The target is a bacterial DUF2958 domain-containing protein.

Target sequence: MKLLTEDLKKSLPSLDEMRDDPDPMVHAKFFTPDAHWTWYIVAFDGKDIFHGFVDGDFPEAGDFALSELESIRGPLGLKVERDKYFVPKPLSKIRSEVYRNRGWKR

Starting nanobody, numbered sequentially along the chain: EVQLVESGGGLVQPGGSLTLSCAASGFTISTYSMAWYRQAPGKKRELVAGISKDGNPMYMDSVKGRFTISRDNAKNSVYLQMNSLRAEDTAVYYCAARKLESIELKYWGQGTLVTVSS

Predicted complex (target, then binder):
């Protein structure tokens, strides 16, 4: 499965365009089908670097490489996939959902 | 030659306090997310607390309010202040470094034993 489609590439702002946006849109969701890692995609530098929000062992925003995501193999040898049914939404909503699921459970 | 070395473990009574330290060498922690994990006998290793490269902490519910994670990039070190310790906190504690595009820990230490017993 291709992570960065042409349609996604066209929709993604540059890192500079998003630098001062207090609540950017999340345009895509990449996930590990055989692990618990999710990458929420906000921006792309046009070459290899995404900016986004990552829900792995703990939630964190930052930059990460497309080429490194494409190299990931989970415990069953599965690749990272793109959620074809993801509907773009503000990062603030994604952050709230992720923190609720992790920080409010006992 | 990359190393993470934990220290500060020991025997402590319930309700007591310990400070764990993690010194990194062979790499700079400033660009890594850092975390503490623990493993009790017969159990899987579990996350305890994490701290982003920008200093934003996160805690598992079982330790929130009792444990404090911090980092000192100038000293290339990470700390875990443990207060109000309970018997269920008994475990080997591991310091680890992680990148955002990796589902496995990049580097981790040998661990330091914490025993909470009356």
């Amino acid at each position: 499965m291709k992570l960065l489609t042409e349609d996604l590439k066209k929709s993604l702002p540059s890192l500079d365009e998003m630098r001062d946006d207090p609540d950017p849109m999340v345009h895509a969701k990449f996930f590990t089908p055989d692990a618990h890692w999710t990458w929420y995609i906000v921006a792309f530098d046009g070459k290899d670097i995404f900016h986004g929000f990552v829900d792995g062992d703990f939630p964190e925003a930052g930059d990460f490489a497309l080429s490194e995501l494409e190299s990931i193999r989970g415990p069953l040898g599965l690749k990272v996939e793109r959620d074809k049914y993801f509907v773009p939404k503000p990062l603030s909503k994604i952050r709230s959902e992720v923190y609720r699921n992790r920080g409010w459970k006992r | 030659e990359v190393q993470l070395v934990e220290s500060g473990g020991g025997l402590v009574q319930p309700g007591g306090s310990l400070t764990l330290s993690c010194a990194a060498s062979g790499f700079t922690i400033s660009t890594y997310s850092m975390a503490w994990y623990r493993q009790a006998p017969g159990k899987k290793r579990e996350l305890v607390a994490g701290i982003s490269k920008d200093g934003n902490p996160m805690y598992m519910d079982s330790v929130k309010g009792r444990f404090t994670i911090s980092r000192d990039n100038a000293k290339n070190s990470v700390y875990l202040q443990m207060n109000s310790l309970r018997a269920e906190d008994t475990a080997v504690y591991y310091c680890a470094a992680r990148k955002l595009e990796s589902i496995e820990l990049k580097y981790w230490g040998q661990g330091t034993l914490v025993t909470v017993s009356s």

All structures and effects on binding described here are computed estimates, and none has been tested by experiment.

## Variant 1: positions 98, 99 and 100

In the binder's CDR3, changing arginine 98 to serine, lysine 99 to proline and leucine 100 to asparagine decreases predicted affinity. In the parent, Arg98 lies against target Trp37 and forms a salt bridge with Asp57. Binder Leu100 contacts target Val54, Glu60, Gly62 and Phe64, while its backbone hydrogen-bonds to Trp39. Losing these side chains plausibly matters, but the variant cannot be placed reliably, and no single substitution can be blamed.

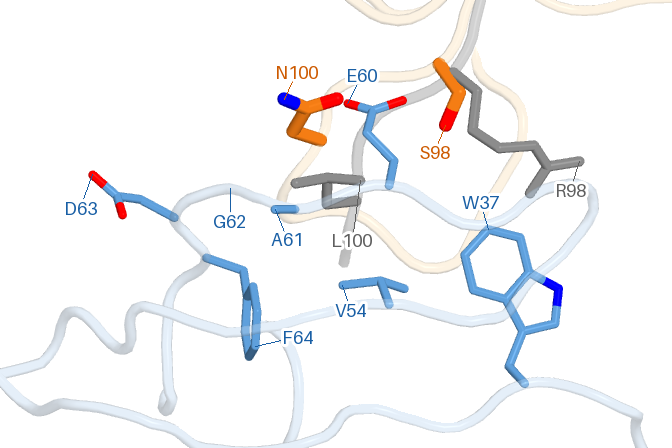
Leucine 100 to asparagine and arginine 98 to serine are overlaid on the parent's pose, with old side chains gray, new ones orange and target residues, including Trp37, Val54 and Phe64, blue. Dashes in these pictures mark polar contacts in a single prediction; the text counts only contacts that most of the models share.

## Variant 2: positions 33, 100 and 102

Combining serine 33 to threonine, leucine 100 to isoleucine and serine 102 to asparagine has a negative predicted effect. The parent's Ser33, in CDR1, hydrogen-bonds to target Glu60, whereas its Ser102 only grazes target Trp37. Threonine and isoleucine branch close to the backbone and may fit poorly, although no dependable model of the complex emerges to show this.

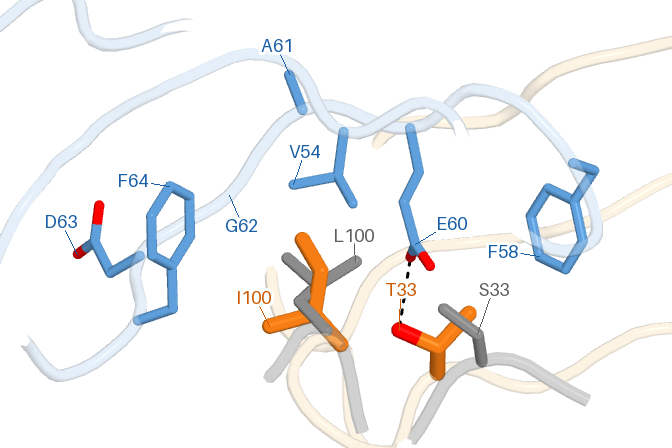
Leucine 100 to isoleucine and serine 33 to threonine appear near target Val54, Glu60 and Phe64.

## Variant 3: position 56

Changing asparagine 56 to glutamate in CDR2 leaves computed binding about the same. Asparagine has no consistent partner, while glutamate forms a salt bridge with target Arg95. The cost of drawing charged groups out of water may offset their attraction. The parent is retained.

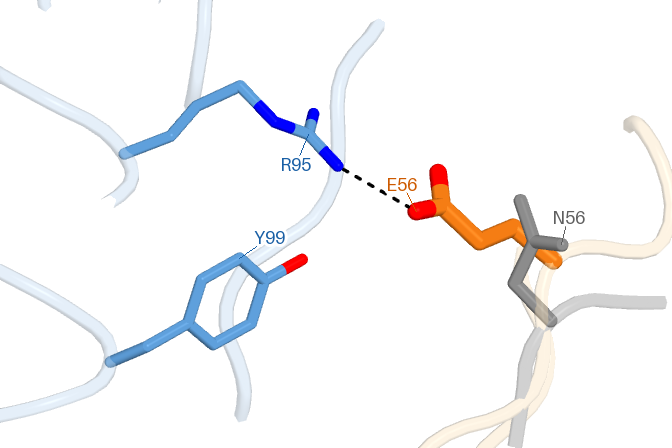
Asparagine 56 to glutamate is shown with target Arg95 and Tyr99.

## Variant 4: position 33

With serine 33 changed to arginine, the nanobody is less likely to bind, by the model. A positive charge might seem to suit target Glu60, yet the variant has no convincing binding orientation. Arginine may be too long for the space where serine makes its hydrogen bond.

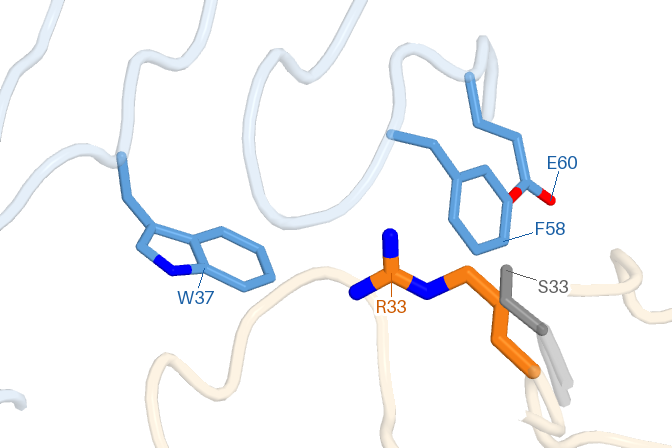
Serine 33 to arginine is shown with target Trp37, Phe58 and Glu60.

## Variant 5: position 100

The substitution of leucine 100 to glycine is predicted to destabilize the complex, and the binder's placement becomes uncertain. Glycine could still offer a backbone hydrogen bond to target Trp39, but it has no side chain to cover Val54 and Phe64. Lost packing and a looser loop are both plausible causes.

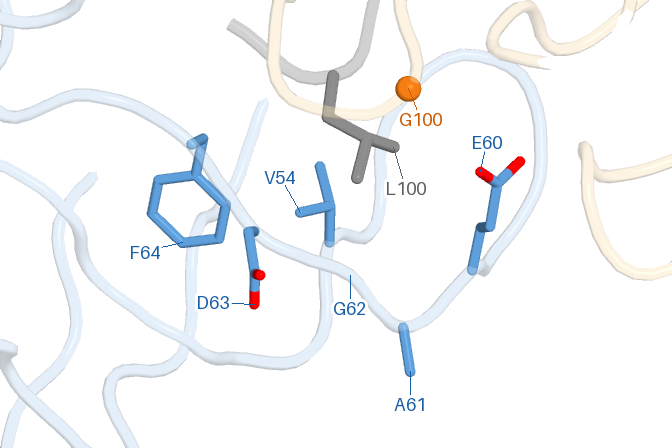
Leucine 100 to glycine is overlaid on the parent's pose beside target Val54, Gly62 and Phe64.

## Variant 6: position 58

When CDR2 is changed from methionine 58 to histidine, computed binding goes up. Methionine rests on target Phe58, whereas histidine contacts both Phe58 and Pro59. Its flat ring probably fits these neighboring rings better than a flexible chain does. This variant becomes the parent.

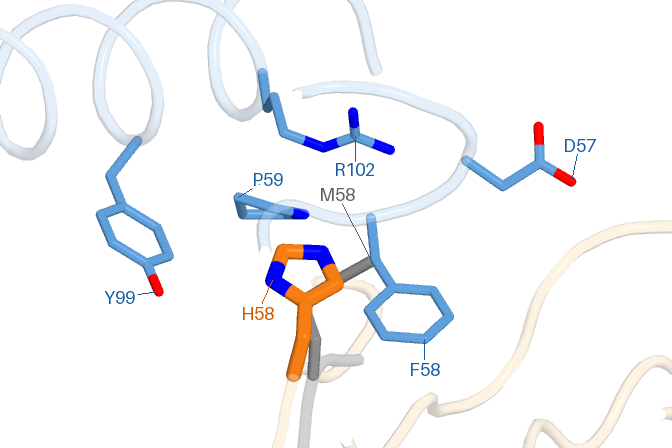
Methionine 58 to histidine appears beside target Phe58 and Pro59.

## Variant 7: position 103

Changing isoleucine 103 to phenylalanine in CDR3 decreases predicted affinity. Phenylalanine keeps isoleucine's contacts with target Trp37, Trp39 and Ile72 and also reaches Thr32, Arg73 and Gly74. Binder Glu101 gains contact with target Leu69 and a hydrogen bond to the Ala65 backbone. These gains do not explain the result: a broader interface need not be a more favorable one.

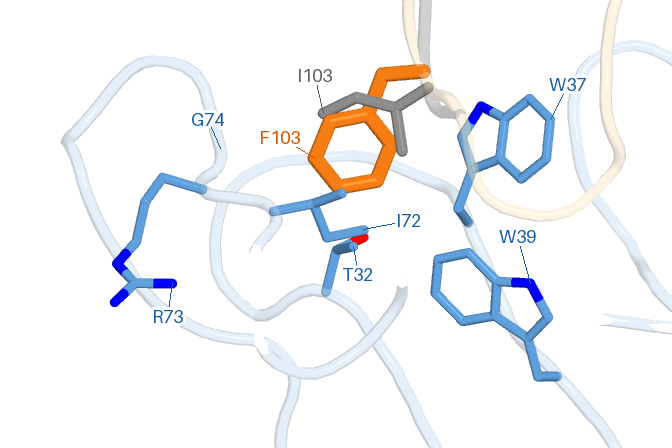
Isoleucine 103 to phenylalanine is shown among target Trp37, Trp39, Ile72 and Arg73.

## Variant 8: position 98

The predicted effect of arginine 98 to methionine is roughly neutral. Arginine's packing on target Trp37 and Asp57, and its salt bridge to the latter, give way to contact with Phe58. Binder Glu101 also gains a hydrogen bond to the backbone of target Ala65. The new interactions may compensate for the old, and the parent keeps Arg98.

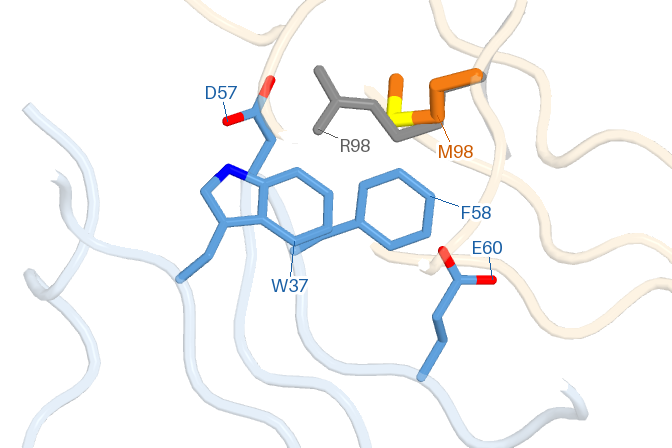
Arginine 98 to methionine appears with target Trp37, Asp57 and Phe58.

## Variant 9: position 52

Changing serine 52 to phenylalanine in CDR2 is predicted to destabilize the complex greatly. The small serine sits against target Glu60, where a bulky, nonpolar ring probably lacks room. The variant yields no trustworthy arrangement, so crowding remains an inference.

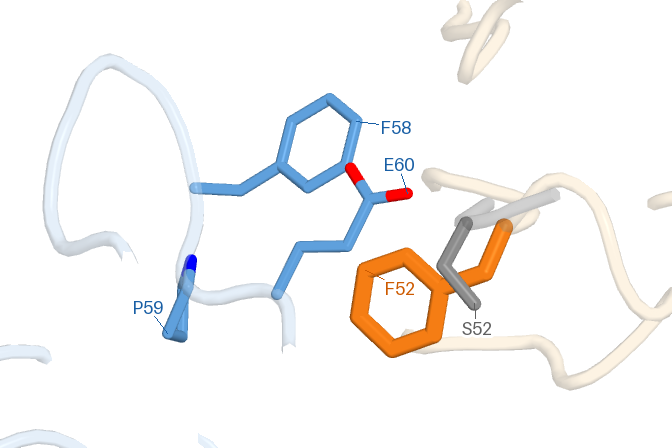
Serine 52 to phenylalanine is shown beside target Phe58, Pro59 and Glu60.

## Variant 10: position 33

With serine 33 changed to lysine, computed binding goes down. As with arginine, the binder's position is unresolved. Together these results suggest that a short hydrogen-bonding group suits this approach to target Glu60 better than a long, positive side chain.

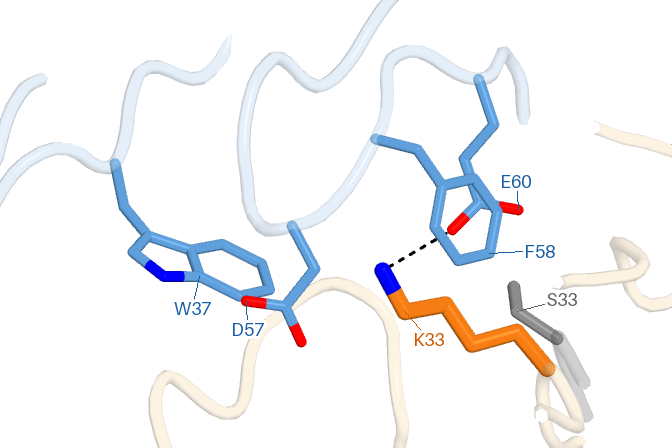
Serine 33 to lysine appears near target Asp57, Phe58 and Glu60.

## Variant 11: positions 56, 101 and 103

Together, asparagine 56 to glutamate, glutamate 101 to leucine and isoleucine 103 to proline increase predicted affinity greatly. The binder shifts on the target. Whereas Glu101 lay against target Phe64 and the like-charged Glu68, Leu101 takes over much of Leu100's role: it contacts target Val54, Glu60 and Gly62, and its backbone hydrogen-bonds to Trp39. It also forms a backbone-to-backbone hydrogen bond with target Asp63. Binder Leu100 now rests on target Asp63 and Phe64, while Pro103 preserves the contacts with target Trp37, Trp39 and Ile72.

In CDR2, Glu56 forms a salt bridge with target Arg95 and a hydrogen bond with Tyr99. Binder Lys53 pairs with target Asp63, and binder Ser102 hydrogen-bonds to target Glu68, although Ser52 and Arg98 of the binder lose some packing. Relief of charge repulsion and a stiffer loop may both contribute, but the gain belongs to the combination. All three substitutions pass into the new parent.

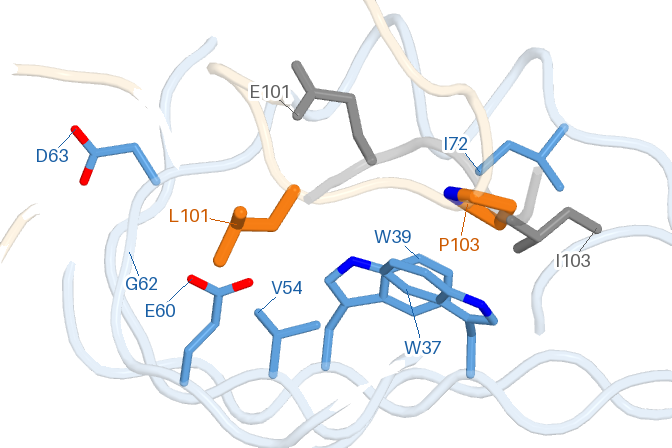
Glutamate 101 to leucine and isoleucine 103 to proline are shown with target Trp37, Trp39, Val54, Asp63 and Ile72.

## Variant 12: positions 33, 100 and 102

Changing serine 33 to isoleucine, leucine 100 to phenylalanine and serine 102 to isoleucine has a strongly negative predicted effect. The serines' hydrogen bonds to target Glu60 and Glu68 are replaced by nonpolar contacts, and residue 100 moves from target Asp63 and Phe64 to Glu60 and Gly62. Binder Glu56 loses its partners, and His58 loses target Pro59. Covering carboxylates with hydrocarbon may be costly, though the individual effects cannot be separated.

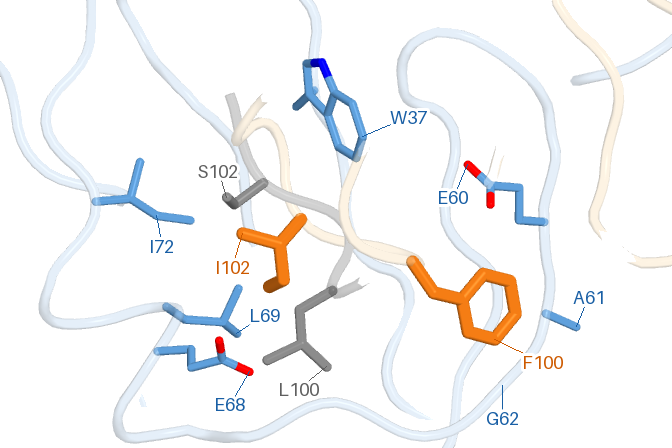
Leucine 100 to phenylalanine and serine 102 to isoleucine appear near target Glu60, Glu68 and Ile72, with the parent overlaid on the new pose.

## Variant 13: position 104

Changing glutamate 104 to asparagine in CDR3 makes the nanobody more likely to bind, by the model. Glutamate has no persistent contact, and asparagine only brushes target Glu68 and Ile72, so packing explains little. Removing a negative charge near Glu68 may ease repulsion. This variant becomes the parent.

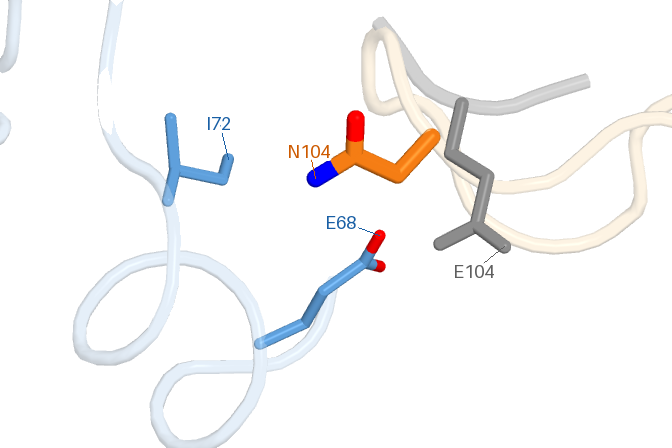
Glutamate 104 to asparagine is shown near target Glu68 and Ile72.

## Variant 14: positions 58, 101 and 105

With histidine 58 to glycine, leucine 101 to glutamate and leucine 105 to asparagine, predicted affinity decreases. Residue 58 leaves target Phe58 and Pro59, residue 101 abandons its backbone hydrogen bonds and returns to target Phe64 and Glu68, and residue 105 loses target Glu68. The binder shifts and finds other contacts, but its Tyr37, Lys53 and Glu56 lose bonds to target Asp57, Asp63 and Arg95, respectively. The new packing apparently cannot replace this network.

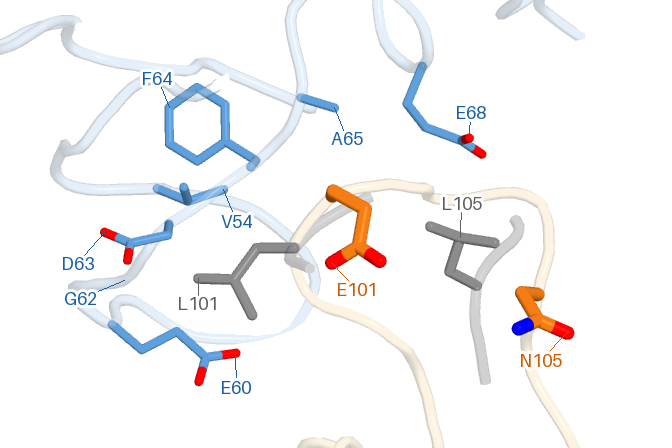
Leucine 101 to glutamate and leucine 105 to asparagine appear with target Val54, Phe64 and Glu68.

## Variant 15: position 52

The substitution of serine 52 to asparagine is predicted to destabilize the complex. Serine now only skims target Phe58 and Glu60. Asparagine presses against Glu60, while binder Lys53 loses its salt bridge to target Asp63. Even modest added bulk here seems to disturb a useful neighbor.

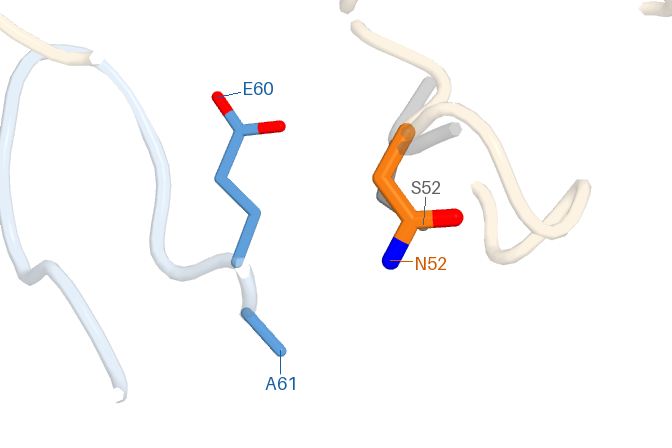
Serine 52 to asparagine is shown beside target Glu60 and Ala61.

## Variant 16: position 103

On reverting proline 103 to isoleucine, computed binding goes down sharply. Proline contacts target Trp37, Trp39 and Ile72, but isoleucine now reaches only Trp37. Because isoleucine reached all of them in the starting design, its fit appears to depend on context. Proline's constrained backbone may support the rearranged CDR3.

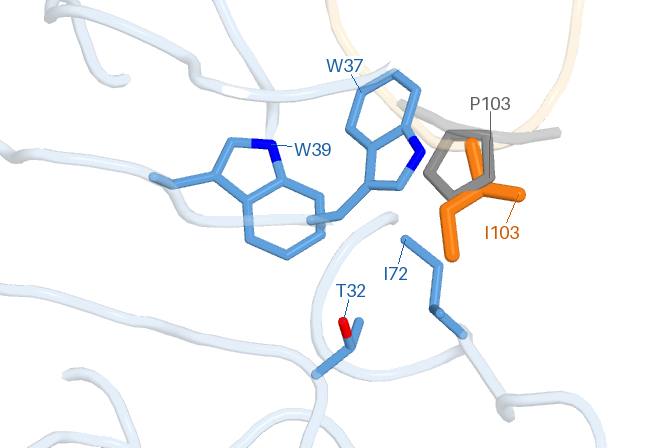
Proline 103 to isoleucine appears among target Trp37, Trp39 and Ile72.

## Variant 17: positions 56, 98 and 101

Combining glutamate 56 to isoleucine, arginine 98 to phenylalanine and leucine 101 to tyrosine makes binding far less likely, by the model. The binder loses its salt bridges to target Arg95, Asp57 and Asp63, along with the hydrogen bond to Tyr99. Binder Tyr101 contacts target Trp37 and Val54 and hydrogen-bonds to the Phe58 backbone, but lacks leucine's backbone bonds to Trp39 and Asp63. The combined polar losses probably outweigh the new contacts.

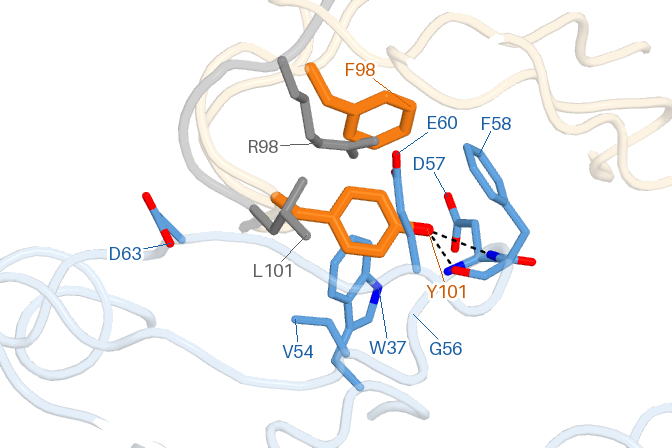
Leucine 101 to tyrosine and arginine 98 to phenylalanine are shown with target Trp37, Val54, Asp57 and Phe58.

## Variant 18: position 102

Changing serine 102 to alanine leaves predicted affinity essentially unchanged. Alanine still rests against target Glu68 but cannot make serine's hydrogen bond, suggesting that this bond adds little. The parent keeps serine.

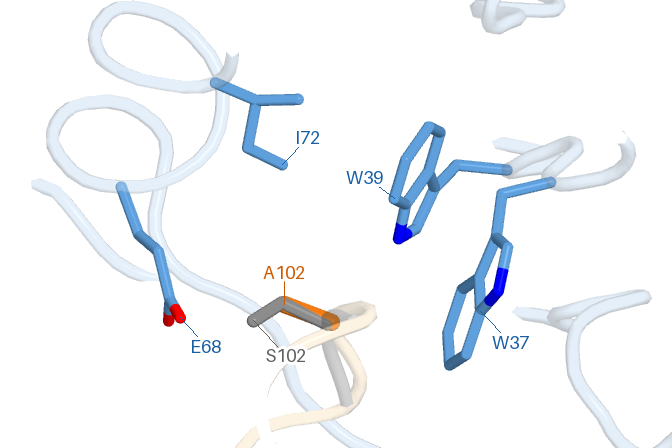
Serine 102 to alanine appears near target Glu68 and Ile72.

## What the target wants from a binder

The best design is variant 13, whose predicted affinity is far above that of the starting nanobody. It carries asparagine 56 to glutamate, methionine 58 to histidine, glutamate 101 to leucine, isoleucine 103 to proline and glutamate 104 to asparagine.

Final sequence: EVQLVESGGGLVQPGGSLTLSCAASGFTISTYSMAWYRQAPGKKRELVAGISKDGEPHYMDSVKGRFTISRDNAKNSVYLQMNSLRAEDTAVYYCAARKLLSPNLKYWGQGTLVTVSS

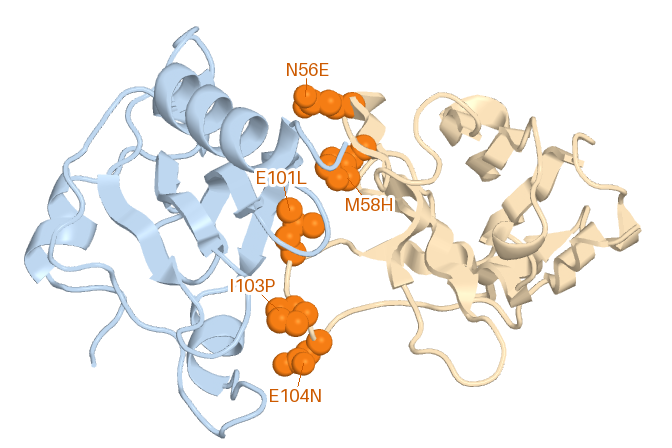
The final complex is shown with the target pale blue, the binder pale orange and the substituted side chains as orange spheres.

The predictions favor a CDR3 with moderately sized nonpolar side chains: Leu100 on target Phe64, Leu101 on target Val54 with its backbone bonded to Trp39 and Asp63, and especially Pro103 against target Trp37, Trp39 and Ile72. In CDR2, they favor histidine over methionine at 58, beside target Phe58 and Pro59.

Polar contacts surround this core. Binder Ser33 meets target Glu60, binder Tyr37, Arg98 and Lys106 meet target Asp57, binder Lys53 meets target Asp63, and binder Glu56 meets target Arg95 and Tyr99. Not every polar bond appears essential: Glu56 alone is neutral in the starting design, and methionine at 98 and alanine at 102 are tolerated where tried.

The predictions also favor keeping serine at binder positions 33 and 52 and an uncharged residue at 104. They argue against long, positive side chains at 33, added bulk at 52, glycine at 100 and phenylalanine at 103. On the evidence of combined substitutions only, they also disfavor glutamate at 101, where it faces the target's own Glu68.